# Substitutions in a minibinder against an actinomycete cupin domain

The starting design was a 69-residue minibinder with three helices, set mostly against the loops of a cupin domain-containing protein from Actinomycetes. All structures and binding effects here are computed estimates that experiments would have to confirm.

Target: MNNADALNPAEHIVIPNARAEHHRITQVEGVSLSGPVDVRVLSEGEDMILLEVTMPPNAASNPHTHDHESVGYLVSGRAQTVVDGETFDLAPGDGFRHPVGVLHHMKAGDEGAVWLEIKSPPTRTW

Starting binder: NEELESREFGSEEERNQYYAEMYRERRREFREARARGDEEEIREKFEELRELVQSPDFMEYYYDYVERR

Backbone model:
């Protein structure tokens, strides 16, 4: 859900976080999430899009796949990424990757998680 | 197909092997299509992969066996 003051990410070189297009989502690729997740579009170019994702404590996405690649960076909290059924623990500062076509999902720890995610090509999966 | 149960497997091991092989095959076909560079073929192979992984029977297999907690 966007607010009245959101800047169009395709038209602005810099987007202050408070002016980012904001969506509270309940599914990814049509697959449900176990709790509401906030997605902010921080920037978007011709070849990639940058998202900030906030997942509440103990929330998770369900397994899904994409026809694009994404890479991510955990900003705060704790999370796990599950890729092809293998679970990887993430701490702040860690990077991760979801290869094209690979089954994956994310799980937030007891304190929730905030991460950045870059998708190429630019894709909105909500 | 039996209306009480739509299973085609004689055991959990057979089901697990079937879905593991289907997933790997759909992944391979998608990667090969991407390597060939044909946009229509790529879209078709991704759709087949997505339909598999989003199906209820696959999701049951996945949570029962692949990501067992």
């Amino acid at each position: 859900m966007n607010n009245a003051d959101a800047l169009n990410p395709a038209e602005h070189i810099v987007i202050p976080n408070a002016r980012a297009e904001h969506h509270r989502i309940t599914q990814v690729e049509g697959v449900s999430l176990s709790g509401p997740v906030d997605v902010r579009v921080l920037s978007e170019g011709e070849d990639m899009i940058l998202l900030e994702v906030t997942m509440p404590p103990n929330a998770a996405s369900n397994p899904h796949t994409h026809d694009h690649e994404s890479v991510g960076y955990l900003v705060s909290g704790r999370a796990q990424t599950v890729v092809d059924g293998e679970t990887f623990d993430l701490a702040p500062g860690d990077g991760f990757r979801h290869p094209v076509g690979v089954l994956h999902h994310m799980k937030a720890g007891d304190e929730g998680a905030v991460w950045l995610e870059i998708k190429s090509p630019p894709t909105r999966t909500w | 197909n039996e209306e009480l149960e739509s299973r085609e497997f004689g055991s959990e091991e057979e089901r697990n092997q079937y879905y593991a092989e289907m997933y790997r095959e759909r992944r391979r076909e998608f990667r090969e299509a991407r390597a060939r560079g044909d946009e229509e073929e790529i879209r078709e192979k991704f759709e087949e992969l997505r339909e598999l992984v989003q199906s209820p029977d696959f999701m049951e297999y996945y949570y029962d066996y692949v990501e067992r907690r």

Helix 1 lay along the target's Val100 to Leu103 and reached Asp84. Helix 2 covered the target's Thr65 to Asp67, along with Glu29 and Val31, while helix 3 extended from its Pro63 toward Val82 and His105. Each step changed the template, meaning the best design so far.

## Step 1: Tyr23Phe, Tyr62Phe, Val66Leu, Glu67Lys

Together, these substitutions were predicted to weaken binding greatly, and no reliable complex emerged. Tyr23 in helix 1 had hydrogen-bonded to the target's Asp84 and Leu103 backbone, which phenylalanine cannot do. In helix 3, Lys67 reversed a charge that had paired with the target's Lys107. Either loss could have mattered, as could the other changes.

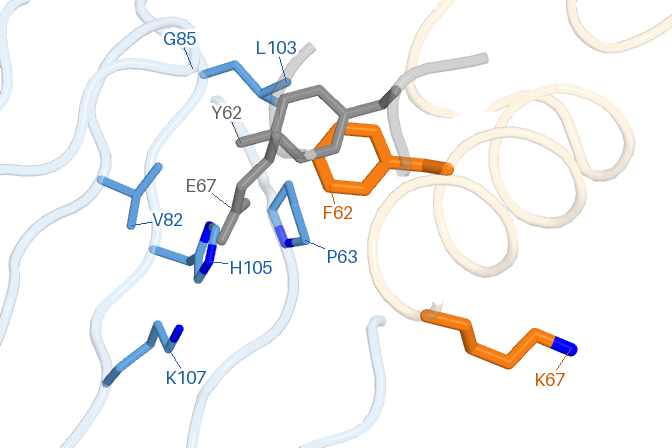
Tyr62Phe and Glu67Lys near the target's Pro63, Leu103 and Lys107, with old side chains gray, new ones orange and target residues blue. The close-ups each come from a single predicted structure, whose polar contacts are dashed; the text follows the consensus of the predictions, so the two can differ.

## Step 2: Arg34Leu

The Arg34Leu variant's predicted affinity stayed about level with the template, so arginine was retained. Both side chains rested on the target's Val100, suggesting that a nonpolar stretch sufficed at this helix 1 position.

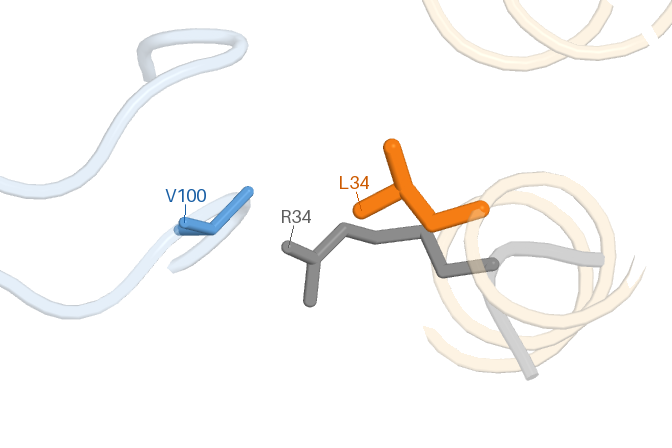
Arg34Leu beside the target's Val100.

## Step 3: Phe30Trp

Phe30Trp was likely very detrimental to binding, and the variant could not be placed with confidence. Phe30 in helix 1 had fitted against the target's Asp67, Val100 and Gly101, where the larger indole probably lacked room.

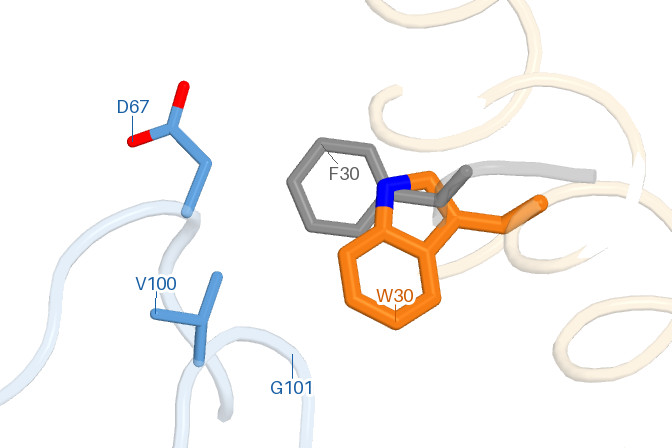
Phe30Trp with the target's Asp67, Val100 and Gly101.

## Step 4: Phe30Leu

Phe30Leu produced tighter predicted binding and was carried forward. Leucine kept the contacts with the target's Asp67 and Val100 but gave up Gly101. The binder's Arg27 and Arg34 gained hydrogen bonds to the backbones of target Val100 and Asp67, respectively. A smaller hydrophobic side chain may have let helix 1 settle better against these loops.

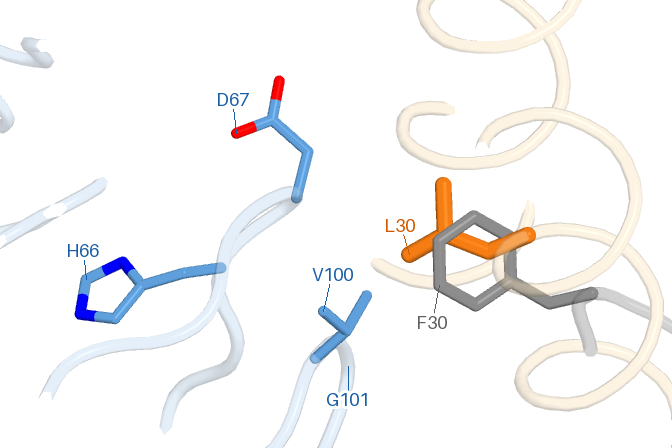
Phe30Leu among the target's His66, Asp67, Val100 and Gly101.

## Step 5: Arg27Leu, Phe46His, Gln54Val, Val66Gln

This combination was predicted to weaken binding. Leu27 lost arginine's salt bridge to the target's Asp84 and its hydrogen bonds to the Val100 and Gly101 backbone. In helix 2, Val54 lost glutamine's hold on target Glu29 and Val31. His46 gained hydrogen bonds to target Thr65 and Gln66 met Gly85, but the losses apparently outweighed these gains.

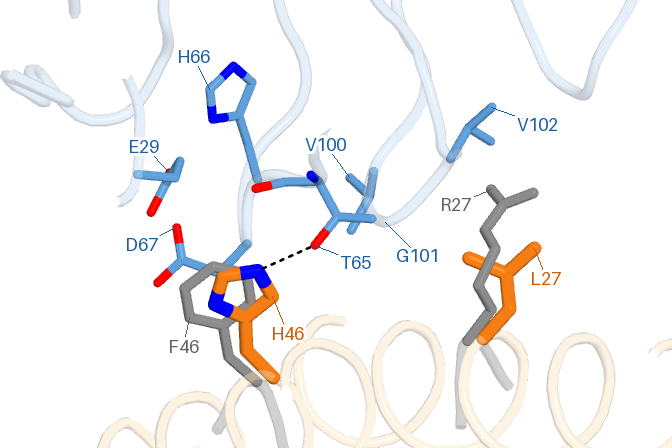
Phe46His and Arg27Leu with the target's Thr65 to Asp67 and Val100 to Val102.

## Step 6: Leu30Met, Leu49His, Arg50Lys, Gln54Lys

This variant's computed affinity sank below the template's. Met30 traded the target's Val100 for Gly101, and Lys54 lacked glutamine's hydrogen bond to the target's Glu29 backbone. His49 in helix 2 gained a bond to the Gly101 backbone, but the binder's Arg27 lost its own. Lys50 remained peripheral, and no single cause could be singled out.

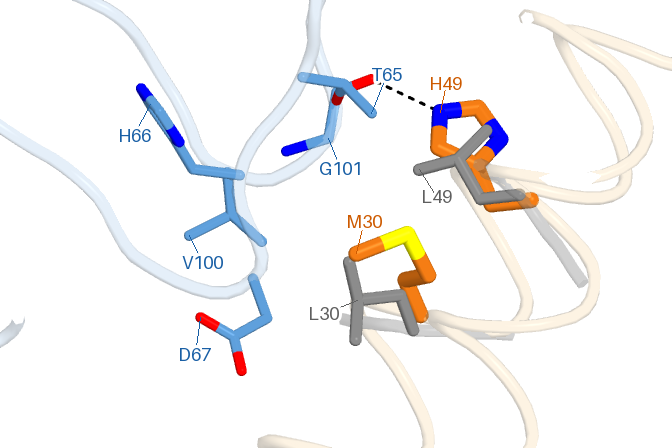
Leu30Met and Leu49His near the target's Thr65, Asp67, Val100 and Gly101.

## Step 7: Arg50His

Arg50His was likely beneficial for binding and joined the template. Arginine had only grazed the target's Glu29 and Thr65 from helix 2, whereas the compact ring lay against Glu29. The binder's Gln54 also moved its hydrogen bond from the Glu29 backbone to that of target Pro63. Closer packing may explain the gain, though a few contacts elsewhere were lost.

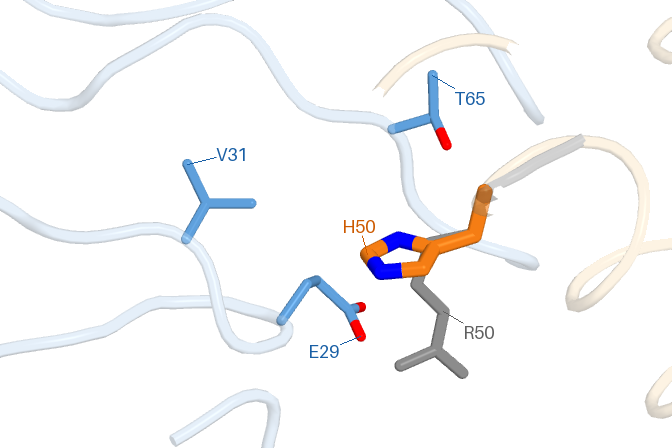
Arg50His with the target's Glu29, Val31 and Thr65.

## Step 8: Tyr23Phe, Arg27Gln, Leu49Tyr, Gln54Trp

These substitutions produced far looser predicted binding, with no trustworthy placement. Tyr23 again lost its hydroxyl, and Arg27, which had reached the target's Val100 backbone, was shortened. Large rings replaced Leu49, against target Thr65 and Gly101, and Gln54, against Val31. Lost hydrogen bonds and crowding were both plausible causes.

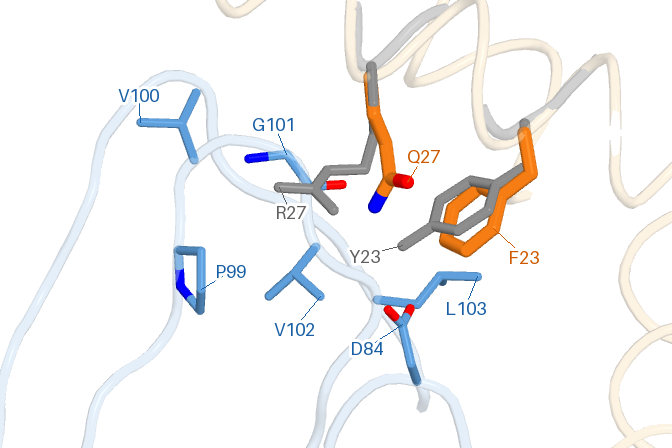
Arg27Gln and Tyr23Phe laid onto the earlier design's pose, near the target's Asp84 and Pro99 to Leu103.

## Step 9: Ser6Gly, Asp57Ser, Asp64Glu, Arg68Asn

This set was predicted to improve binding, and all four were kept. None of the original residues had held the target steadily. Afterward only Asn68, at the end of helix 3, did so, with a backbone hydrogen bond to the target's Gly85 and another bond to Thr87. That made it the likeliest contributor, although it was not tested alone.

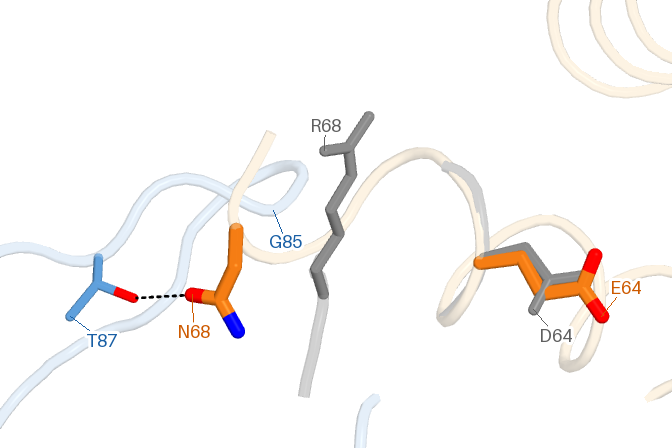
Arg68Asn and Asp64Glu, with the old binder laid onto the new pose and the target's Gly85 and Thr87 drawn.

## Step 10: Tyr23Glu, Leu30Ala, Leu49Phe, Phe58Val

The modelled affinity of this variant fell far below the template's, and its position on the target was uncertain. Glu23 would put a negative charge beside the target's Asp84. Ala30 and Val58 would remove hydrophobic bulk from target Val100 and Leu103, respectively, while Phe49 would add it near Thr65. Any of these could have spoiled the fit.

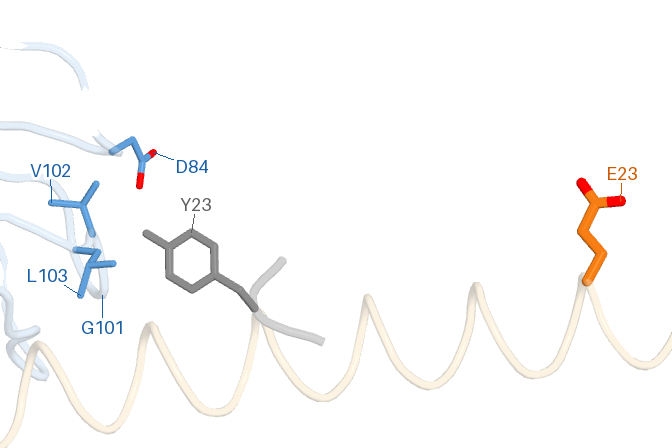
Tyr23Glu laid onto the earlier design's pose, beside the target's Asp84 and Gly101 to Leu103.

## Step 11: Leu4Arg, His50Lys, Glu67Leu, Asn68Glu

These changes were likely very detrimental to binding. Lys50 left the target's Glu29, and Glu68 lost the bonds to Gly85 and Thr87. Leu67 touched target Gly85 and His105 but gave up the Val82 contact, the His105 hydrogen bond and the Lys107 salt bridge. Position 4, in a loop, stayed off the interface. Helices 2 and 3 both appeared to loosen.

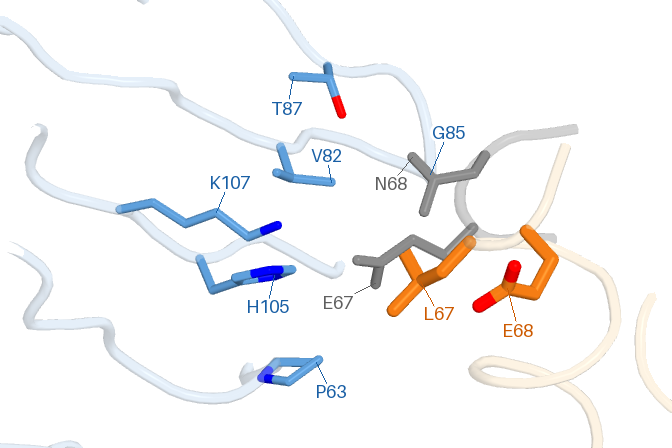
Glu67Leu and Asn68Glu near the target's Val82, Gly85, Thr87, His105 and Lys107.

## Step 12: Glu67Leu

Glu67Leu alone produced much looser predicted binding. Leucine rested only on the target's His105, losing Val82 and glutamate's polar interactions. Farther away, the binder's Arg27 and Leu30 lost their links to target Val100, and His50 left Glu29. Despite some new polar contacts, the branched side chain seemed to shift the whole binder unfavorably.

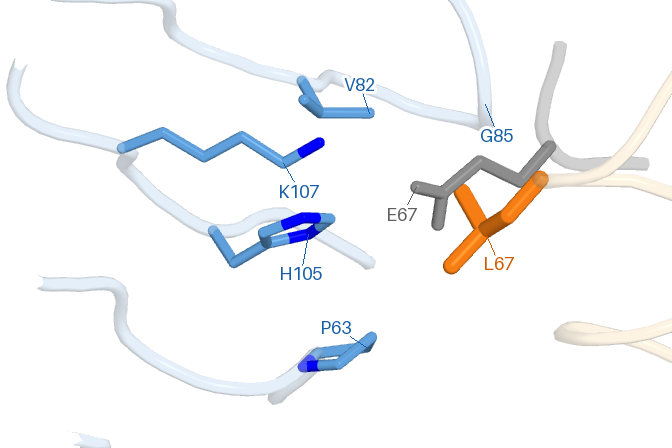
Glu67Leu with the target's Val82, His105 and Lys107.

## Step 13: Val53Trp

Val53Trp was predicted to weaken binding severely, leaving no convincing complex. Val53 in helix 2 had nestled against the target's Thr65 and Leu103, in the middle of the interface. An indole there probably held the surfaces apart.

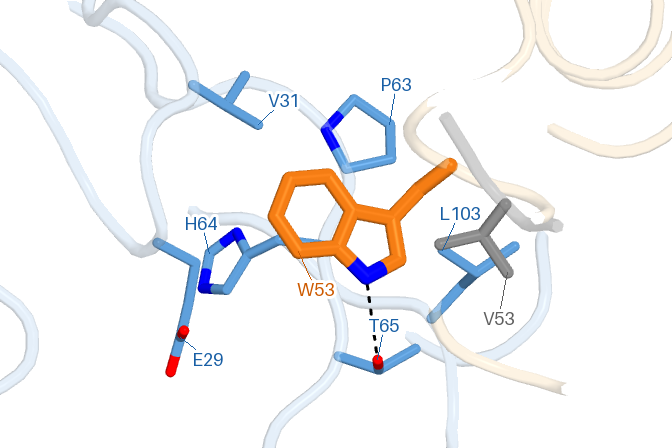
Val53Trp among the target's Pro63, His64, Thr65 and Leu103.

## Step 14: Arg27Leu, Leu30Thr, Arg34Asp, Phe58Lys

This variant's predicted affinity dropped far below the template's, with no dependable binding position. Both arginines had donated hydrogen bonds to the target's backbone, and Asp34 would bring like charge toward its Asp67. Thr30 and Lys58 made hydrophobic contacts with target Val100 and Leu103 more polar. Their separate costs could not be resolved.

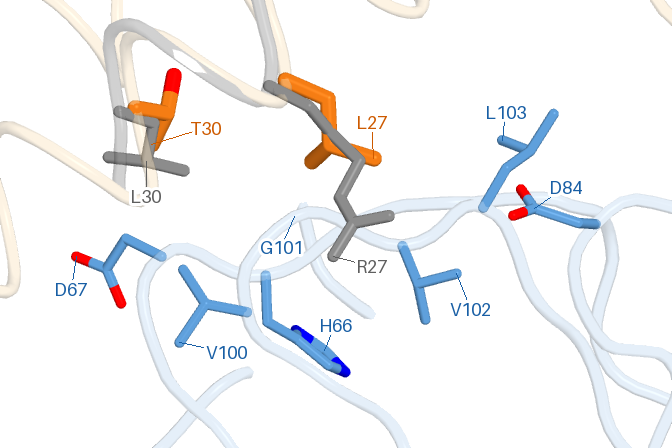
Arg27Leu and Leu30Thr laid onto the earlier design's pose, near the target's Asp67, Asp84 and Val100 to Leu103.

## Step 15: Glu67Met

Glu67Met was likely neutral for binding and was not adopted. Methionine lost the polar interactions with the target's His105 and Lys107, and the binder's Asn68 lost its hydrogen bonds. Unlike leucine, however, it kept Val82 while also touching Gly85. This suggested that flexible reach toward Val82 could make up for the missing salt bridge.

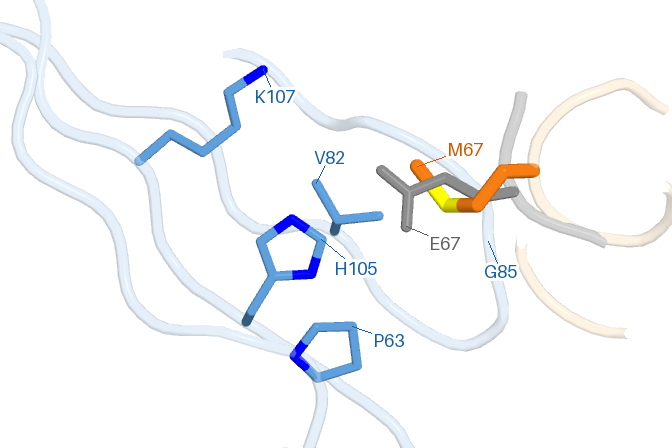
Glu67Met with the target's Val82, Gly85, His105 and Lys107.

## Step 16: Phe46Leu, Leu49Asp, His50Asn, Gln54Val

These helix 2 substitutions produced far looser computed binding, and no credible complex formed. Leu46 removed the ring lying on the target's Thr65 to Asp67, and Asp49 would bury a charge near Thr65 and Gly101. Asn50 and Val54 shortened the side chains meeting target Glu29 and Val31. Much of this helix's packing was probably lost at once.

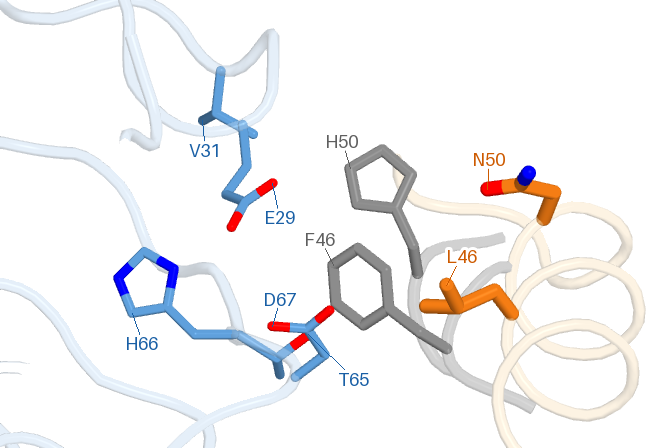
Phe46Leu and His50Asn laid onto the earlier design's pose, with the target's Glu29, Val31 and Thr65 to Asp67.

## Step 17: Glu13Ser, Arg31Leu, Phe46Trp, Glu67Arg

This combination was predicted to improve binding and became the template. Trp46 still covered the target's Glu29, His66 and Asp67, and added hydrogen bonding to the backbone and side chain of Thr65, which phenylalanine cannot offer. The binder's Ile42 gained contact with Asp67, Leu31 kept arginine's contact with target Val100, and Ser13 stayed off the interface.

Arg67, like methionine, lay on the target's Val82 and Gly85 while Asn68 lost its bonds. Trp46 was an attractive explanation for the gain, but was not isolated.

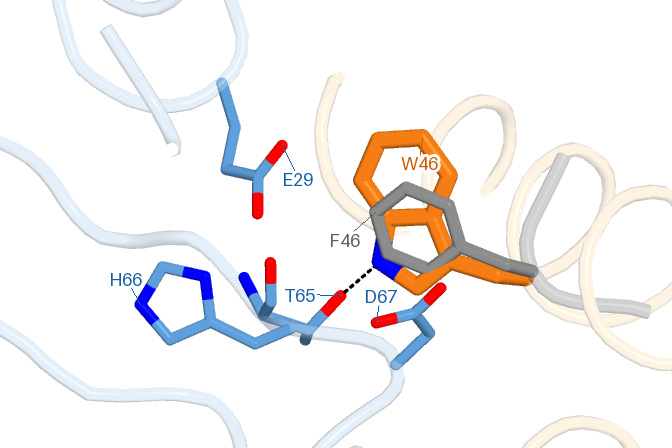
Phe46Trp against the target's Glu29, Thr65, His66 and Asp67.

## Step 18: Ile42Arg, Trp46Phe, His50Lys, Arg67Leu

This variant's predicted affinity sank below the template's. Phe46 lost the hydrogen bonds to the target's Thr65, Lys50 only brushed Glu29, and Leu67 again left Val82 for His105. New salt bridges from the binder's Arg42 and Arg34 to target Asp67 apparently did not compensate.

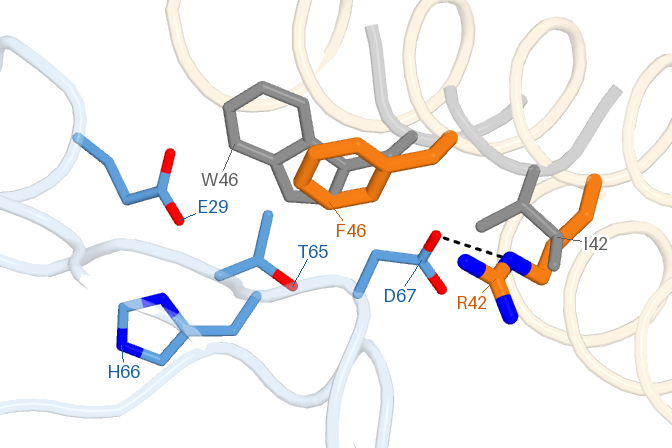
Trp46Phe and Ile42Arg near the target's Glu29 and Thr65 to Asp67.

## The resulting design

The best design came from step 17. It carried Ser6Gly, Glu13Ser, Phe30Leu, Arg31Leu, Phe46Trp, Arg50His, Asp57Ser, Asp64Glu, Glu67Arg and Arg68Asn. Its interface was modelled with confidence, and its predicted binding was far better than that of the starting design.

Final binder: NEELEGREFGSESERNQYYAEMYRERRRELLEARARGDEEEIREKWEELHELVQSPSFMEYYYEYVRNR

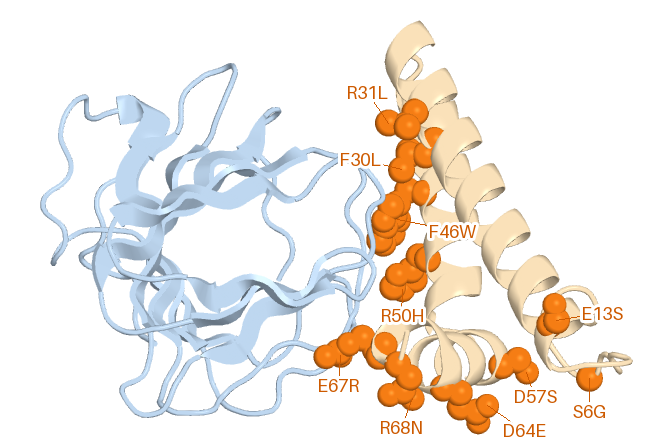
The whole final complex, with the target pale blue, the binder pale orange and side chains that differ from the start as orange spheres.

## What this target wants from a binder

The predictions favored close packing on the target's loops, supported by hydrogen bonds to their backbone. In helix 1, that meant a medium hydrophobic residue at 30, with leucine the best tried. Tyr23 and Arg27 supplied hydrogen bonds around the target's Asp84 and Val100 to Leu103. Every variant replacing either fared worse, though always with other changes. Position 34 accepted arginine or leucine.

In helix 2, the favored design had a hydrogen-bonding aromatic at 46 beside the target's Thr65, compact hydrophobic residues at 49 and 53, histidine at 50 against target Glu29, and glutamine at 54. In helix 3, Phe58 and Tyr62 covered the target's Leu103. Position 67 accommodated flexible, unbranched side chains that reached target Val82, with no particular charge required, although lysine appeared only in an unsuccessful combination.

The clearest things to avoid were tryptophan at 30 or 53 and leucine at 67. Less directly, the predictions argued against acidic residues at 23, 34 or 49, and against shrinking several packing side chains at once.